Engineer: The target is an AMP-binding enzyme family protein from Mycobacteriaceae.

Target sequence: MAASSNPDRTAVVCGDVRLTTQQLSDLADGGAGVVAGSNAQHVAYVGTGGVMLPLLIFASARAGLAFTPINYRLSAEAIQTLIRRLPEPLVIADGRYRDMVGDVGRQTMLSDEFLAAAHTATPAAQVADPDAVAIVLFTSGTTSVPKAVELSHNNLTTYVTGTVDFDSAGPTTRR

Starting minibinder: RLPRFVDARVSEGDRVANVRLDLSAPSPEDAMREVVRNHPDFFGEEFYSAGAAADFYEQLEQVPAAYHFFLN

Predicted structure:
């Protein structure tokens, strides 16, 4: 799909780390293997992004699971509360946020551990159900309980492919 | 030039709403104000004040950008 369009193009830069589109795609297949092997039902991330964000988005998608980036600027209590709301998540955390994640009773890996495992894991990939939830975002912490905002694969691909065209058909956009 | 929308489903317990998130609005506050106006039973005004809208939209924008990169 995306990687086959221009596999040698630089896909992400994070500090000294640079990955081509093909390198990121291969790593995501390995990451899907790590996710599948964990038997988790969701993937969560606490960190500053960089290479981890696109990697985990596609690794989760290829493992057939929804992904939630959690705002690292929240308090430890807020982060832990959100993690506990997710259904059986594999939690990926940058090392500097390990203590903020704390002991939430969920399987947890450091970002560097996930990357290393993804490099050596048996690749896994499956065709995503277009109507399945790809991403869950929580609304900002306020006085009310945060709400889950669900984005399907169709929501995201329709938006990306529709950036040139306007779709006025209704509340649901399609490819 | 054309509006840029991403559709989403919002849930809270067993309540759900289908919303349209405008990524091309003049500000995150303006975008979330529209969502609140269309779904007053789901959202209060706090969602477009005190930086709440900005924090949510910062996360939201990163997701389609990743998809766009892979598709192009």
């Amino acid at each position: 799909m995306a990687a086959s369009s221009n596999p040698d193009r630089t896909a992400v830069v994070c500090g000294d780390v640079r990955l081509t589109t093909q390198q990121l795609s291969d790593l995501a297949d390995g990451g899907a293997g790590v996710v599948a092997g964990s038997n988790a039902q969701h993937v969560a991330y606490v960190g500053t992004g960089g290479v981890m964000l696109p990697l985990l988005i596609f690794a989760s998608a290829r493992a057939g699971l929804a992904f939630t980036p959690i705002n690292y600027r929240l308090s430890a209590e807020a982060i832990q509360t959100l993690i506990r709301r997710l259904p059986e998540p594999l939690v990926i955390a940058d090392g500097r946020y390990r203590d903020m994640v704390g002991d939430v009773g969920r399987q947890t890996m450091l970002s560097d551990e996930f990357l290393a495992a993804a490099h050596t894991a048996t690749p896994a990939a499956q065709v995503a159900d277009p109507d399945a939830v790809a991403i869950v975002l929580f609304t900002s912490g306020t006085t009310s309980v945060p709400k889950a905002v669900e984005l399907s694969h169709n929501n995201l691909t329709t938006y990306v492919t529709g950036t040139v065209d306007f779709d006025s058909a209704g509340p649901t956009t399609r490819r | 030039r054309l509006p840029r929308f991403v559709d989403a489903r919002v849930s809270e317990g067993d309540r759900v709403a289908n919303v349209r998130l405008d990524l091309s609005a003049p500000s995150p506050e303006d975008a979330m104000r529209e969502v609140v106006r269309n779904h007053p039973d789901f959202f209060g005004e706090e969602f477009y004040s005190a930086g709440a809208a900005a924090d949510f939209y910062e996360q939201l924008e990163q997701v389609p950008a990743a998809y766009h990169f892979f598709l192009n």

Analyst: All structures and binding effects here are computational predictions, not experimental measurements.

Engineer: The first step makes R9Y, R20A and L71E in the binder. R9 forms a salt bridge with target E150, R20 grazes target P171, and L71 rests on target V160. What happens?

Analyst: Predicted affinity decreases. Y9 keeps the backbone hydrogen bond to E150 but loses the salt bridge, and neither A20 nor E71 holds a contact. Losing the charge pair or the hydrophobic contact could explain it.

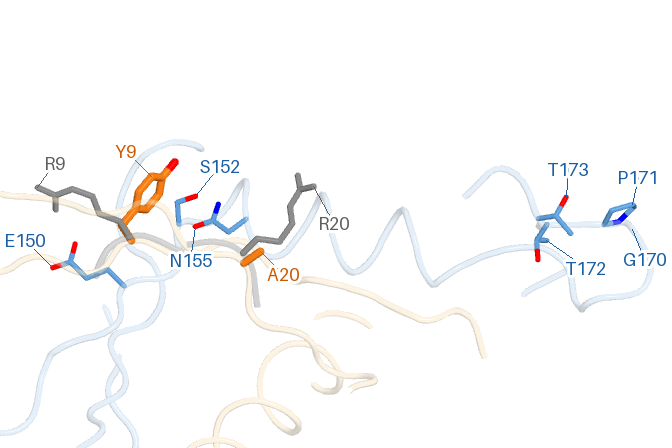
R9Y and R20A near target E150 and P171, with old side chains gray, new ones orange and target residues blue. These views use one predicted model apiece and draw its polar contacts as dashes; the text counts only contacts that most of the models share.

Engineer: What about N72Q, at the binder's last residue, which has no stable target contact?

Analyst: Predicted affinity is essentially unchanged. The longer amide only brushes target T21, probably too lightly to matter.

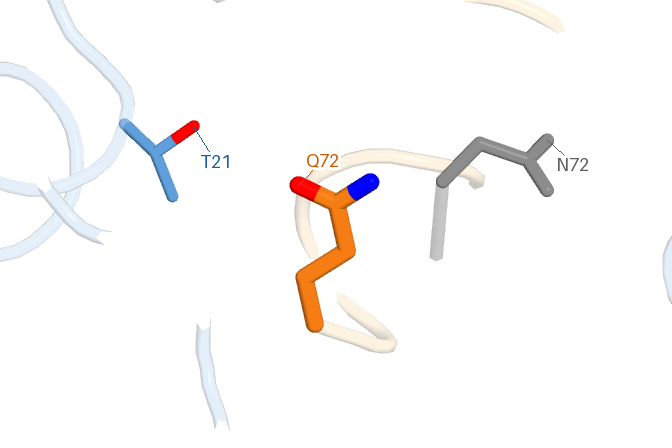
N72Q beside target T21, with the old binder laid onto the new pose.

Engineer: Next come V6T and L60P. V6, in the binder's first strand, touches target Y159, and L60, in its second helix, meets target L137.

Analyst: The variant underperforms badly in silico and cannot be placed reliably on the target. Proline may disrupt the helix, and threonine adds polarity to a hydrophobic contact, but their effects aren't separable.

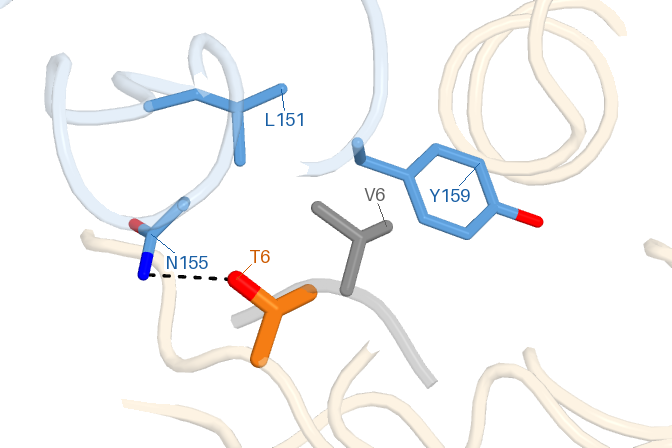
V6T with target L151, N155 and Y159.

Engineer: And A8I, Y67L and H68F? A8 skims the target strand around L151. On the helix, Y67 lies against target I57, F58 and L156 and hydrogen-bonds to H153, while binder H68 touches target V160.

Analyst: Predicted affinity decreases sharply, and the pose shifts. I8 reaches target L151 and F68 reaches target V164. L67 keeps the hydrophobic partners but loses the hydrogen bond, which may contribute.

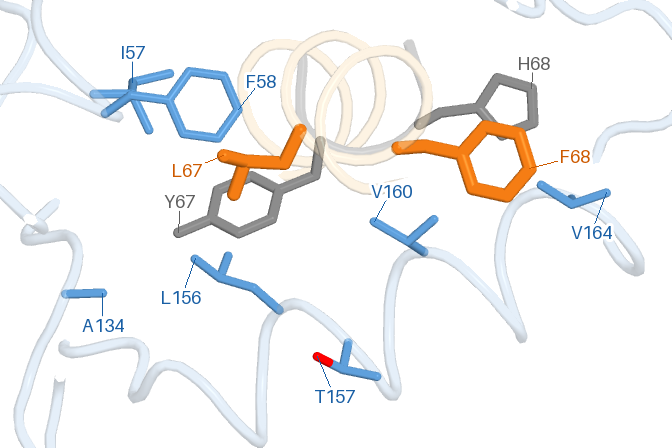
Y67L and H68F among target I57, F58, L156, V160 and V164.

Engineer: How do P3K, V10E and E46H fare? P3 has no lasting contact, strand residue V10 leans on target K147 and V149, and loop residue E46 grazes target T142 and S144.

Analyst: They underperform heavily in silico, leaving no dependable pose to inspect. A charge at valine's hydrophobic contact is one possible cause. The starting design remains the parent.

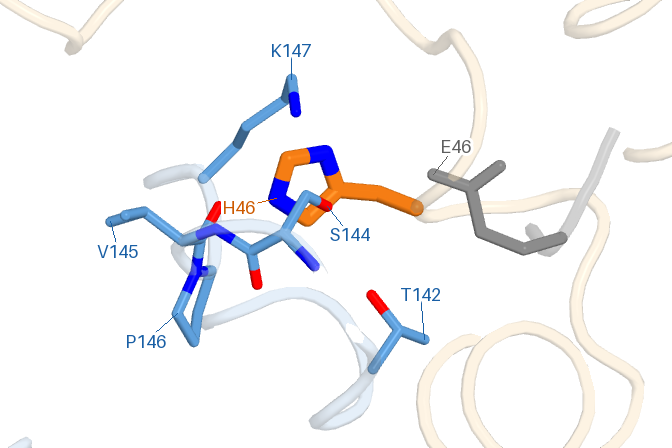
E46H near target T142, S144 and K147, with the variant laid onto the parent's pose.

Engineer: Then S11R and E12D, in the first strand. S11 pairs backbones with target A148, and E12 forms a salt bridge with target K147.

Analyst: Predicted affinity increases, and this becomes the parent. Both interactions survive, R11 adds a salt bridge to target E150, and binder R9 now also lies against E150. A second positive charge beside that acid plausibly helps, though the mutations aren't tested separately.

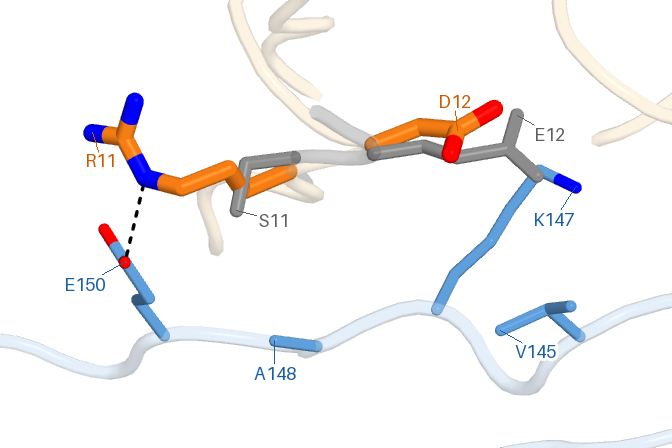
S11R and E12D with target K147, A148 and E150.

Engineer: What of A17L in the second strand and A54V in the second helix? Neither alanine keeps contact with the target.

Analyst: The pair underperforms in silico. Neither new side chain engages, but the pose shifts, bringing binder R15 near the like charge of target K147. Any effect seems indirect, and the contacts don't explain the shift.

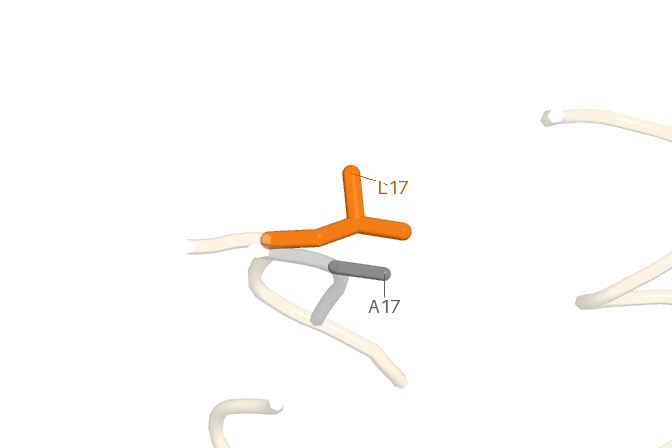
A17L, with no target residue close enough to draw.

Engineer: P64V changes a residue in the second helix that sits against target Y159. What follows?

Analyst: It outperforms the parent in silico and is carried forward. V64 still meets Y159, while the binder's opening loop rearranges: L2 and P3 gain contacts with that tyrosine as R4 loses its hold. Valine restores the backbone NH that proline lacks, which may steady the helix.

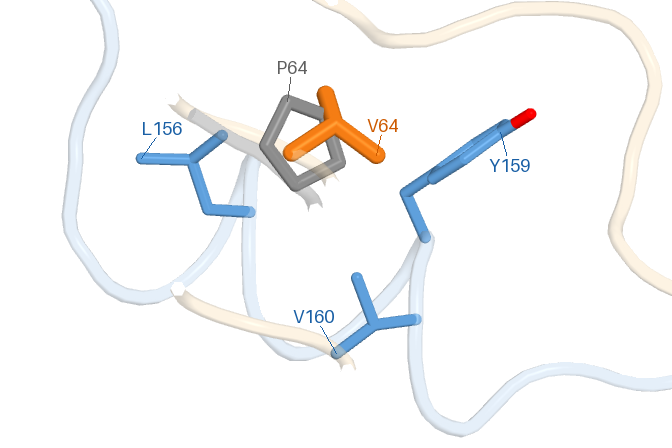
P64V beside target L156, Y159 and V160.

Engineer: Now L2R, E46D and F69L. In this parent, L2 touches target Y159 and V160, E46 pairs with target K147, and helix residue F69 meets target T21.

Analyst: Predicted affinity increases, so all three join the parent. R2 hydrogen-bonds to Y159, and L69 settles against target A11 and P54. D46 keeps the salt bridge and adds hydrogen bonds to target T142, T143 and S144. The shorter acid appears to fit that polar loop, but can't take sole credit.

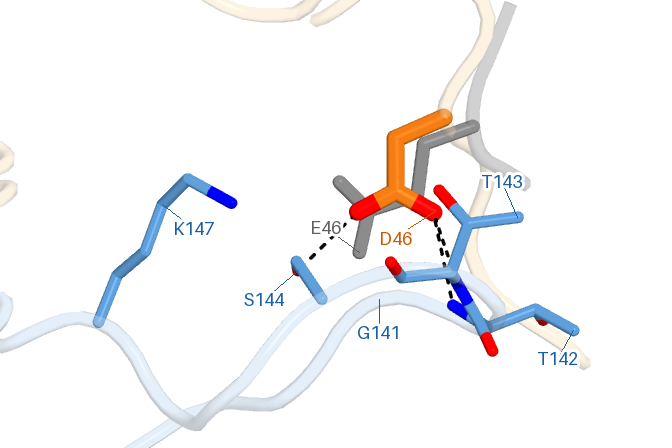
E46D with target G141, T142, T143, S144 and K147.

Engineer: What about L21R and Y67I? L21, in the second strand, brushes target V149. Y67 contacts target I57, F58, L156 and T157 and hydrogen-bonds to H153.

Analyst: There is a large decrease in predicted affinity. R21 finds no stable partner. I67 touches target F58, L156 and V160 but loses the hydrogen bond. Tyrosine's reach and hydroxyl may be missed, although the new charge could also hurt.

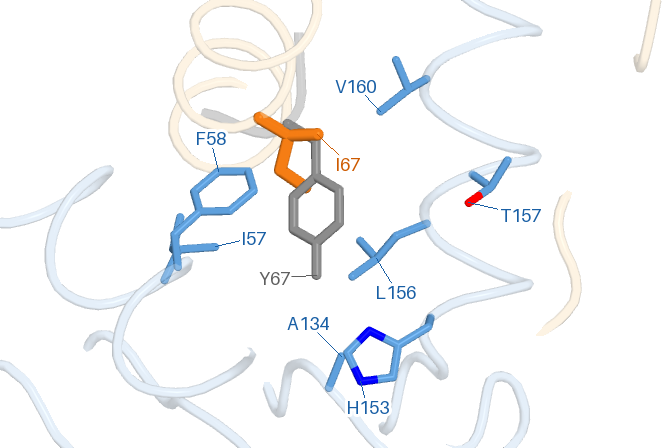
Y67I among target I57, F58, H153, L156 and V160.

Engineer: And L71F alone? That leucine, at the helix's end, now rests on target M1 and T157.

Analyst: It comes out about level in silico, so the parent stays. F71 keeps T157 and trades M1 for target F58, while binder F70 loses target P54. It looks like an even exchange of hydrophobic contacts.

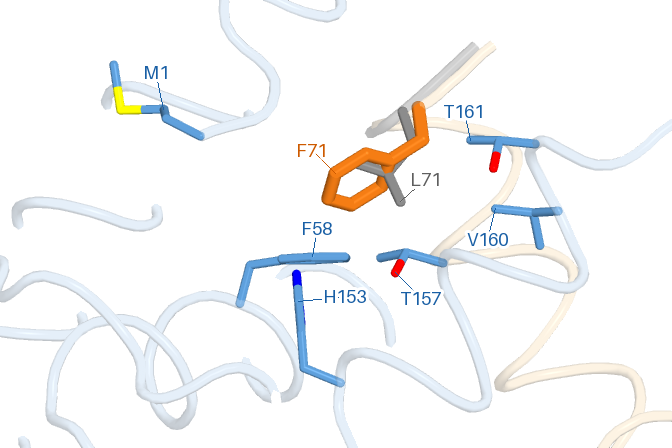
L71F near target M1, F58 and T157.

Engineer: The next step combines R4Y, R11F and L23Y. Loop residues R4 and L23 touch target Y159, R4 only faintly, and R11 has its salt bridge to target E150.

Analyst: It underperforms by a wide margin in silico. Both new tyrosines contact Y159, but binder P3 no longer rests against it. F11 keeps the backbone pairing without the salt bridge. The lost charge or crowding around Y159 could be responsible.

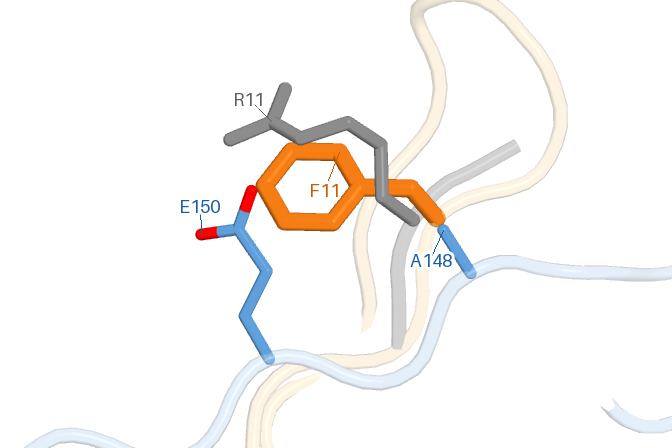
R11F with target A148 and E150.

Engineer: How about F42W, V64F and L71V? Loop residue F42 lies on target K147, V64 on target Y159, and L71 on target M1 and T157.

Analyst: Predicted affinity decreases steeply. W42 hardly reaches K147, F64 adds target L156, and V71 moves to target V160. Binder P3 and D46 each lose a hydrogen bond, suggesting that the larger rings may disturb neighboring contacts.

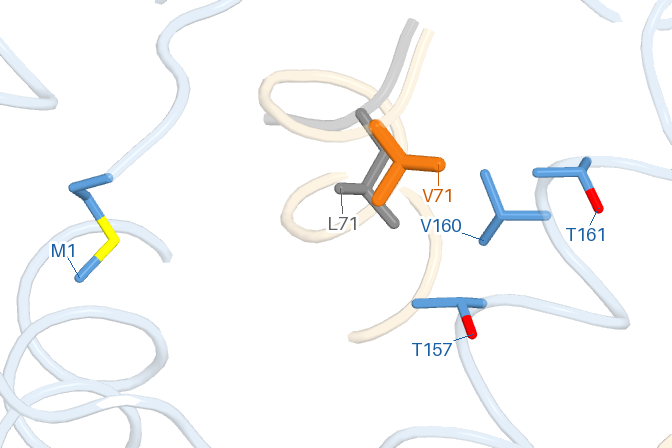
L71V near target M1, T157 and V160.

Engineer: Then R2Y, V6M and D12P. R2 hydrogen-bonds to target Y159, V6 sits against target N155 and Y159, and D12 touches target K147.

Analyst: This greatly underperforms the parent in silico. All three positions lose their contacts, and binder A8 and V10 lose packing too. Proline may distort the pairing strand, though the other mutations could share the blame.

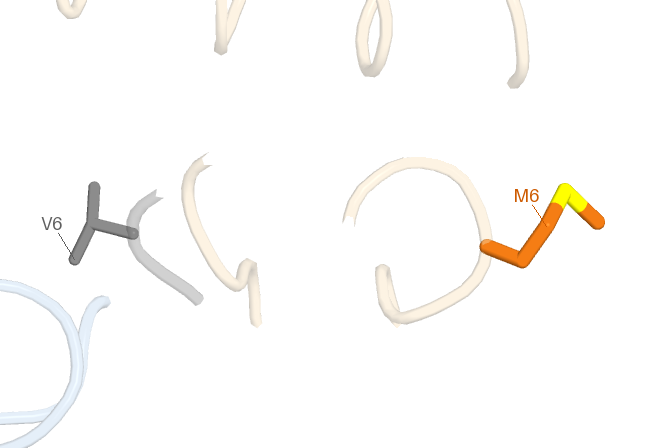
V6M, with the old binder laid onto the new pose and no target residue close enough to draw.

Engineer: What do V6L and E58D do? V6 has those same partners, and helix residue E58 forms a salt bridge with target R73.

Analyst: Predicted affinity holds about steady, and the parent is kept. L6 adds target L151 and L156, while the shorter D58 scarcely reaches R73. A gain and a loss may cancel, or neither may matter much.

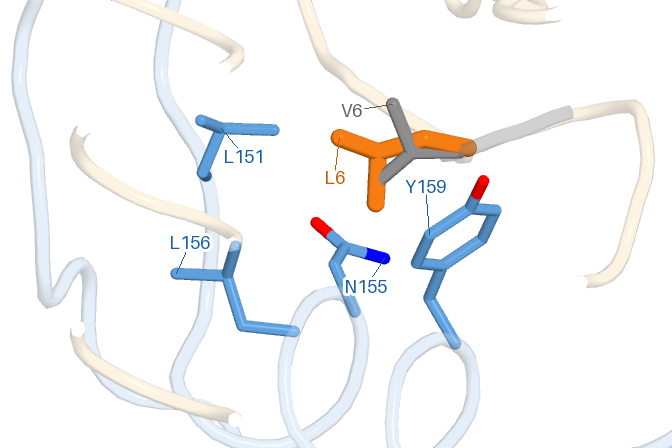
V6L among target L151, N155, L156 and Y159.

Engineer: And D46E, Y67F and F70S? D46 bonds to the target's T142 to S144 loop and K147, Y67 bonds to target H153, and F70 covers target L24, S25, P54 and F58.

Analyst: Predicted affinity decreases. E46 only skims the loop, F67 keeps hydrophobic contacts without the H153 bond, and S70 retains just F58. Each loss is a plausible contributor.

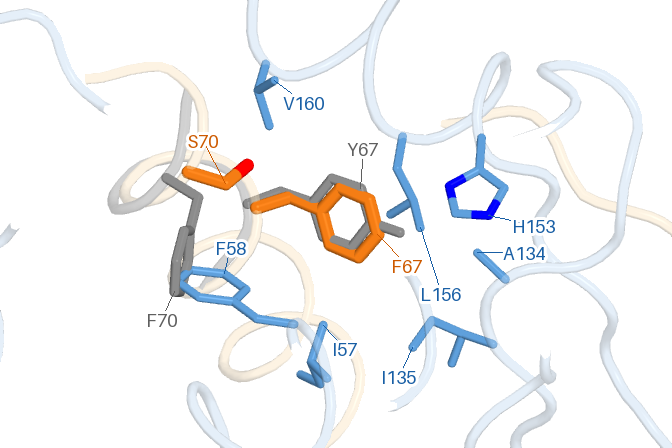
Y67F and F70S with target I57, F58, I135, H153 and L156.

Engineer: Which design ranks highest overall?

Analyst: The parent carrying L2R, S11R, E12D, E46D, P64V and F69L. It far outperforms the start in silico, with a confidently predicted interface.

Its sequence: RRPRFVDARVRDGDRVANVRLDLSAPSPEDAMREVVRNHPDFFGEDFYSAGAAADFYEQLEQVVAAYHLFLN

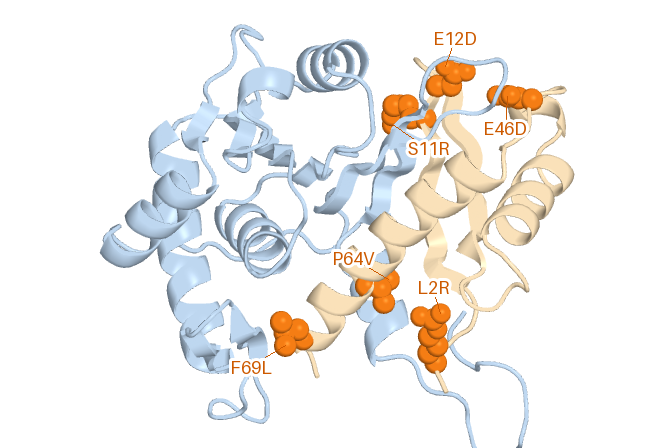
The final complex, with the target pale blue, the binder pale orange and side chains that differ from the start as orange spheres.

Engineer: What does this target want from a binder?

Analyst: The predictions favor a strand that pairs backbones with target A148 and E150, with arginines at binder positions 9 and 11 beside E150 and hydrophobic residues at 6 and 10. They also favor aspartate at binder 46, where it reaches the target's polar loop and K147.

Along the binder's second helix, they favor nonpolar side chains: L60 against target L137, V64 against target Y159, and L69 and F70 around target P54. Tyrosine at binder 67 combines hydrophobic contact with a hydrogen bond to target H153, while binder 71 accepts leucine or phenylalanine.

The lower-ranked variants suggest avoiding proline in the pairing strand or that helix, charges at hydrophobic contacts, and extra aromatic bulk around target Y159. Most of these preferences are inferred from grouped mutations, and only P64V shows a predicted gain on its own.